Q: The target is the bacterial nucleoside diphosphate kinase regulator: MNARSIIVTEKDLGRLSALLRAQGEASGLDQEHLHDLQGELKRAVVVDAEDVPAGVVTMHSRVRVQDVATGESWTYTLVFPHDADIASGRLSVLAPLGTALLGYREGDEIEWRMPGGVRRVRILEVTRDVPGAKSTQATTAASEPAGSTEPSLPA

The starting nanobody, numbered sequentially along its chain, is: QVKLQESGGGLVQPGGSLRLSCASSVPNIRFFFRGWYRQAPGKQRELVAGILNDGYTEYADSVKGRFTISRDDAKNTVFLQMNSLTTEDTAVYYCNAEWYDLYRNGDYWGQGTQVTVSS

A: Every structure and every verdict on binding here is a computed prediction, not a measurement.

Q: The first mutant changes the binder's Leu52 to Thr and Glu58 to Val in CDR2, and Asn105 to Gln in CDR3. On the target, Leu52 rests on Gly14 and Arg15, Glu58 pairs with Arg21, and Asn105 touches Lys42 and hydrogen-bonds to Leu41's backbone. What happens?

A: It is superior by the score and becomes the running best. Thr52 keeps Gly14, Val58 meets Ala18, and Gln105 adds the target's Val46 and Ala44's backbone. Glutamine's longer reach may help, but no edit can be credited alone.

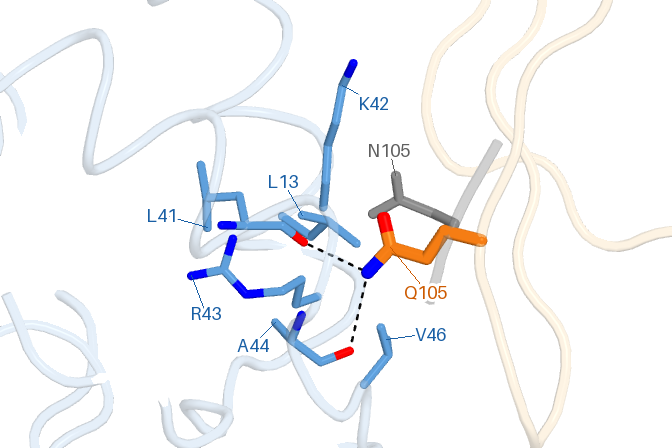
Asn105 to Gln near Leu41, Lys42, Ala44 and Val46, with the old side chain gray, the new orange and target residues blue. Throughout, dashed lines are the polar contacts of just the one model drawn; some don't hold up in repeat predictions, and the text doesn't count them.

Q: Next come Arg30 to Gly and Phe31 to His in CDR1, with Asn96 to Arg in CDR3. Arg30 forms salt bridges with the target's Glu10 and Asp48, while Phe31 grazes Glu10 and Asn96 grazes Arg21.

A: This mutant is far inferior, with no dependable pose. Losing the bridges could hurt, as could putting positive charge near Arg21.

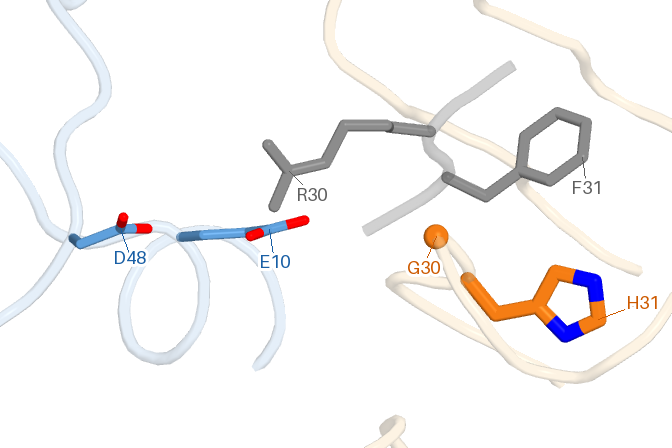
Arg30 to Gly and Phe31 to His, with the target's Glu10 and Asp48.

Q: What about Asp54 to Thr in CDR2? The aspartate lies against the target's Lys11 and pairs with Arg15.

A: By the score it is far inferior, and its placement is uncertain. This positive patch probably needs a negative partner, and threonine is neutral.

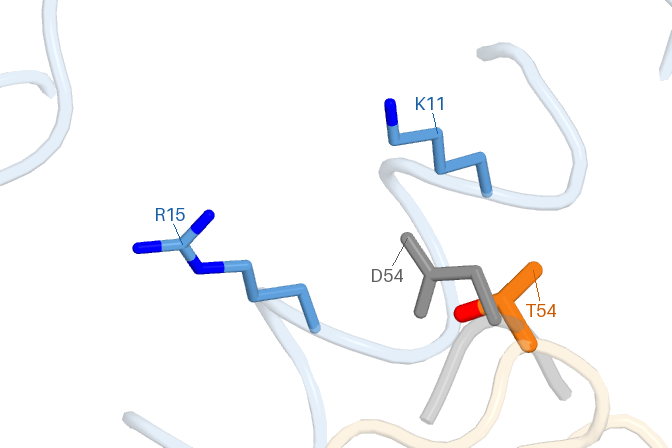
Asp54 to Thr, with the target's Lys11 and Arg15.

Q: Its neighbor Asn53 hydrogen-bonds to the target's Glu10. How does Asn53 to Asp fare?

A: It is inferior to the running best. Asp53 puts negative charge beside Glu10, which likely repels it, and contacts with the target's Ala18 and Ala44 also go.

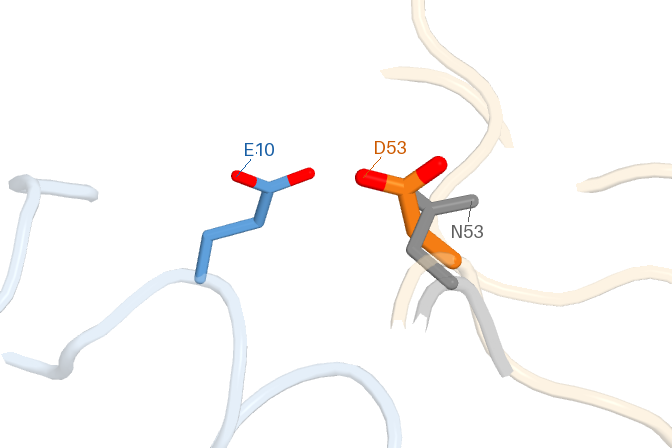
Asn53 to Asp, with the target's Glu10.

Q: Take Arg30 to Tyr, Asn53 to Lys and Gln105 to Tyr together. The first two old residues engage the target's Glu10, Arg30 also reaches Asp48, and Gln105 holds the backbone of Leu41 and Ala44.

A: The score marks it far inferior. No convincing pose emerges, and with three polar links altered, the cause cannot be singled out.

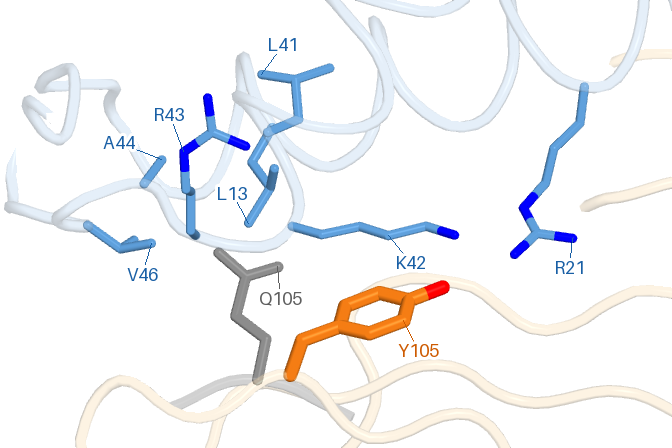
Gln105 to Tyr, with the target's Leu41, Lys42, Ala44 and Val46.

Q: And Asn53 to Ser, Asn96 to Lys and Tyr100 to Arg? Asn53 bonds to the target's Glu10, Asn96 brushes Arg21, and CDR3's Tyr100 bonds to Glu10 and lies against Val46.

A: That combination is inferior. Arg100 finds the backbone of the target's Leu41, Lys42 and Ala44, but Gln105 loses its Leu41 bond. Ser53 hardly reaches Glu10, and Lys96 brings like charge near Arg21, so the losses may outweigh the new bonds.

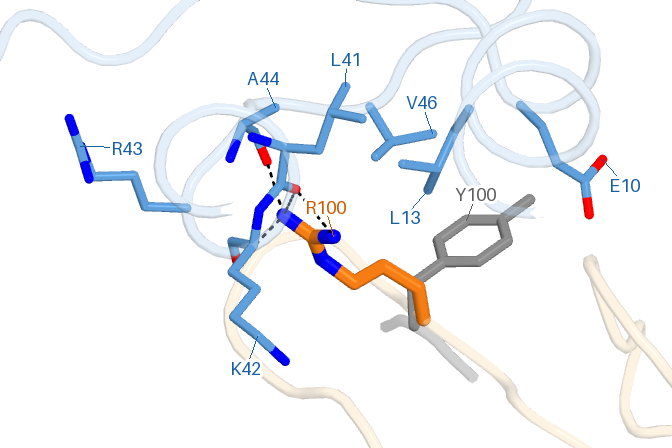
Tyr100 to Arg, with the target's Glu10, Leu41, Lys42, Ala44 and Val46.

Q: In CDR1, Phe32 covers the target's Leu13 and Gly14. What does Phe32 to Pro do?

A: It gives a superior design, the new running best. Pro32 retains Leu13 and the pose shifts: Glu98 bonds to the target's Ser17, Tyr100 gains Leu13, and Gln105 makes a backbone-to-backbone bond with Lys42. The smaller, rigid residue may let CDR3 settle closer.

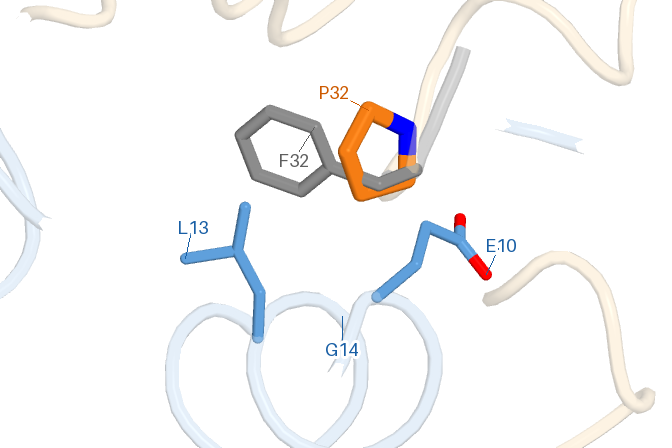
Phe32 to Pro near the target's Glu10, Leu13 and Gly14, with the old binder laid onto the new pose.

Q: Tyr100 now lies across the target's Glu10, Leu13 and Val46. Suppose the edit is Tyr100 to Thr?

A: The result is inferior by the score. Threonine only skims Val46, and seems too short to cover the largely nonpolar patch the ring spans.

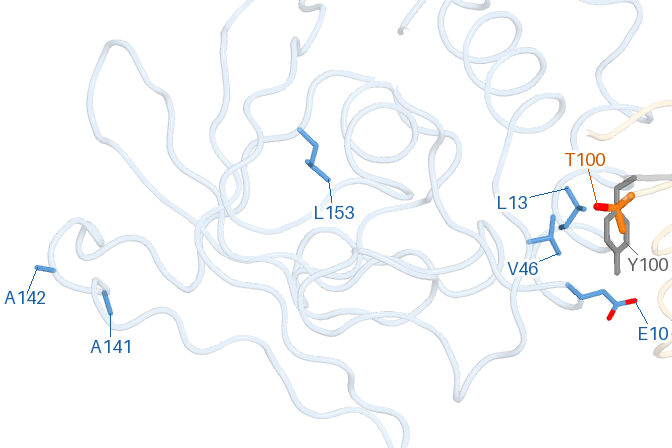
Tyr100 to Thr, with the target's Glu10, Leu13 and Val46.

Q: Consider Arg30 to Leu, Phe33 to Leu and Asp54 to Arg. Arg30 now has no stable contact, CDR1's Phe33 rests on the target's Ala18 and Arg21, and Asp54 still meets Lys11 and Arg15.

A: This one is far inferior and cannot be placed reliably. Reversing the charge facing Lys11 and Arg15 is a plausible cause, though the other edits may contribute.

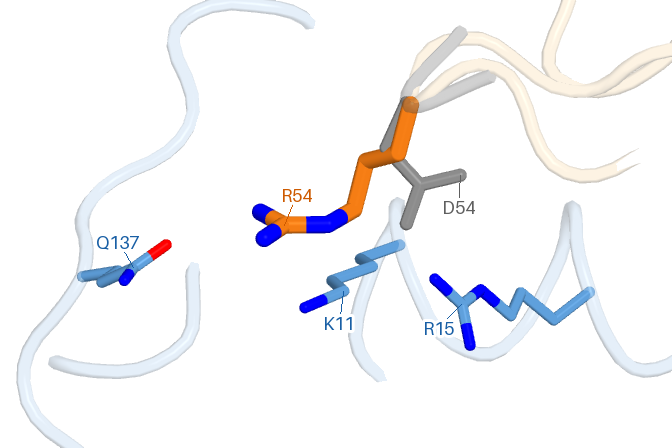
Asp54 to Arg near the target's Lys11 and Arg15, laid onto the earlier design's pose.

Q: How about Pro32 to Arg with Tyr56 to Asn? Pro32 touches the target's Leu13, and CDR2's Tyr56 spans Arg15, Ala18 and Leu19.

A: Against the running best it is far inferior, lacking a trustworthy pose. Both edits put polar groups at largely nonpolar contacts, so either may be responsible.

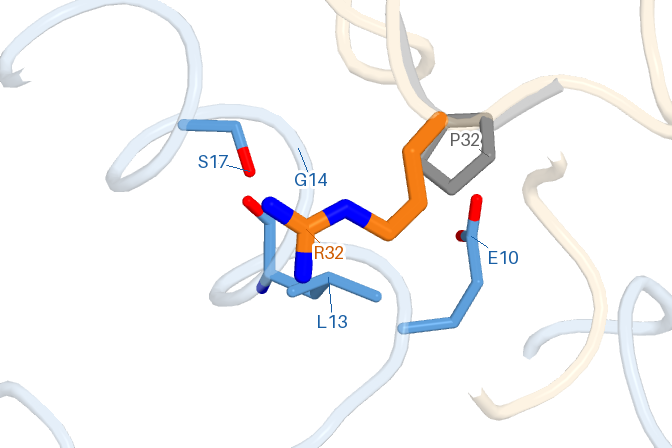
Pro32 to Arg near the target's Leu13 and Gly14, laid onto the earlier design's pose.

Q: What about Gln105 to Tyr alone? The glutamine touches the target's Leu13 and Lys42 and bonds to the backbone of Leu41 and Lys42.

A: The score rates it inferior. The pose moves, and Tyr105 merely leans on Lys42, while Tyr100 trades the target's Glu10 for Ala44. A slim amide apparently suits this exposed backbone better than a ring.

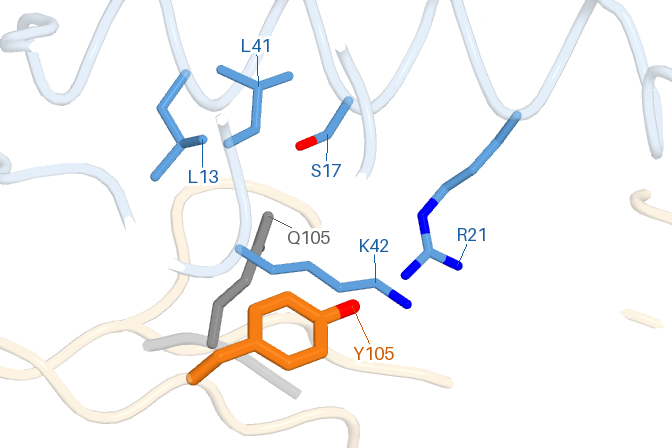
Gln105 to Tyr, with the target's Leu13, Leu41 and Lys42.

Q: Val58 sits against the target's Ala18 and Ala22. How does Val58 to Phe compare?

A: It is far inferior, with no settled pose. These alanines let the helix come close, probably leaving too little room for a ring.

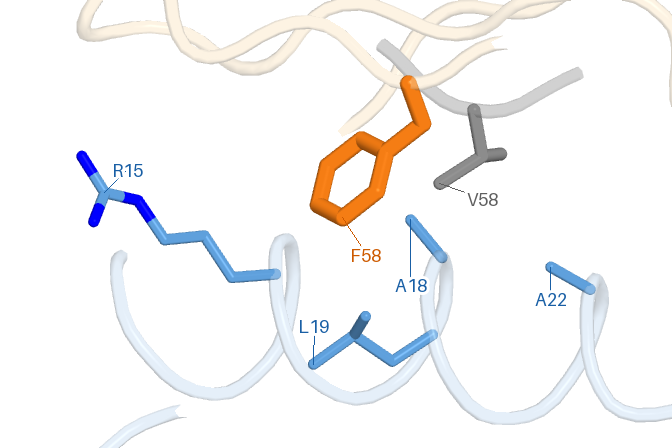
Val58 to Phe, with the target's Ala18, Leu19 and Ala22.

Q: Now Arg30 to Met, Asp54 to Tyr and Glu98 to Thr. Arg30 has no lasting partner, Asp54 pairs with the target's Arg15, and CDR3's Glu98 bonds to Ser17 and pairs with Arg21.

A: Far inferior is the verdict, and the pose is unresolved. Two acids go at once, though losing Asp54 could explain it, given the Thr54 mutant.

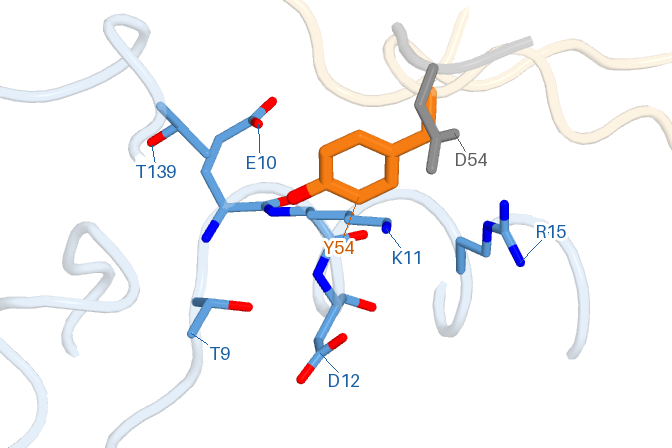
Asp54 to Tyr near the target's Lys11 and Arg15, laid onto the earlier design's pose.

Q: And Asp54 to Leu alone, where the aspartate meets the target's Lys11 and Arg15?

A: It is far inferior too, without a credible placement. Leucine is shaped roughly like aspartate, which suggests the charge is what matters.

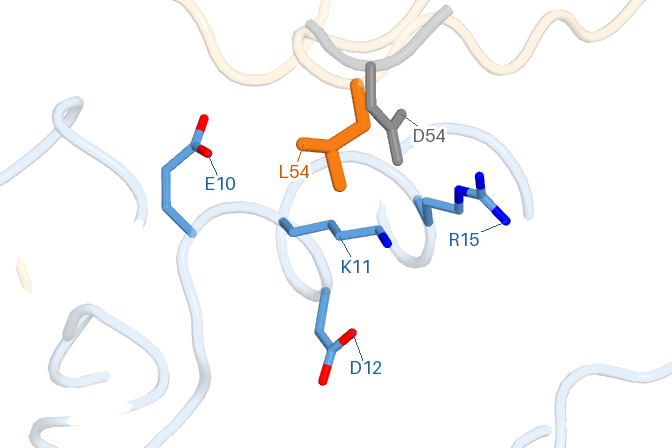
Asp54 to Leu near the target's Lys11 and Arg15, laid onto the earlier design's pose.

Q: What of Tyr56 to Met with Glu98 to Leu? Tyr56 covers the target's Arg15, Ala18 and Leu19, and Glu98 engages Ser17 and Arg21.

A: This mutant is superior by the score and becomes the running best. Met56 keeps Arg15 and Leu19, and Leu98 meets the target's Leu13. Nonpolar packing may repay the lost salt bridge, though the two edits cannot be separated.

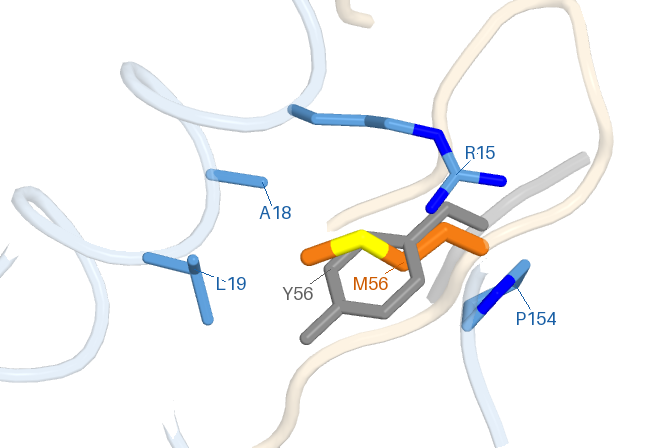
Tyr56 to Met, with the target's Arg15, Ala18 and Leu19.

Q: Which design is best overall?

A: That last mutant, which carries Pro32, Thr52, Met56, Val58, Leu98 and Gln105. It is far superior to the start by the score, with moderate confidence in its predicted interface.

Its sequence is: QVKLQESGGGLVQPGGSLRLSCASSVPNIRFPFRGWYRQAPGKQRELVAGITNDGMTVYADSVKGRFTISRDDAKNTVFLQMNSLTTEDTAVYYCNALWYDLYRQGDYWGQGTQVTVSS

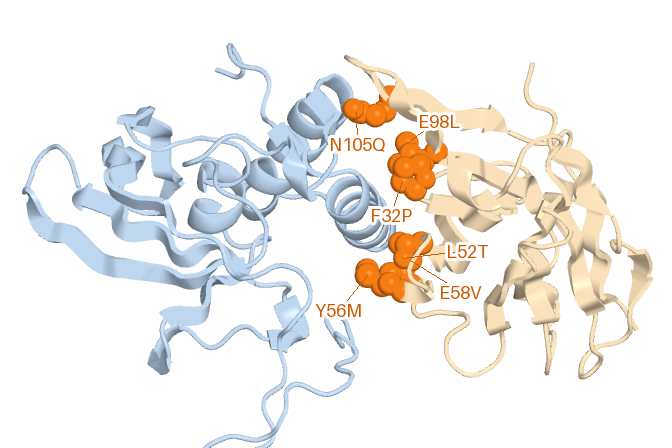
The final complex, target pale blue and binder pale orange, with side chains that differ from the start as orange spheres.

Q: What does this target want from a binder?

A: The predictions favor an acid at binder position 54, facing the target's Lys11 and Arg15; every mutant lacking it is far inferior. Along the same helix they favor nonpolar side chains: compact Pro32 near Glu10, Leu98 on Leu13, Met56 on Leu19, and small Val58 against Ala18 and Ala22. Tyr100 supplies a broad ring over Leu13 and Val46, and Gln105 an amide for the backbone around Leu41 to Ala44. The target's Arg21 is met by the binder's Phe33, Tyr37, Leu47, Asn96 and Asp107.

They disfavor an acid at 53 beside Glu10, a ring at 58 or 105, and a short side chain at 100. Positive charge at 96, near Arg21, also looks unfavorable, though it appears only alongside other edits.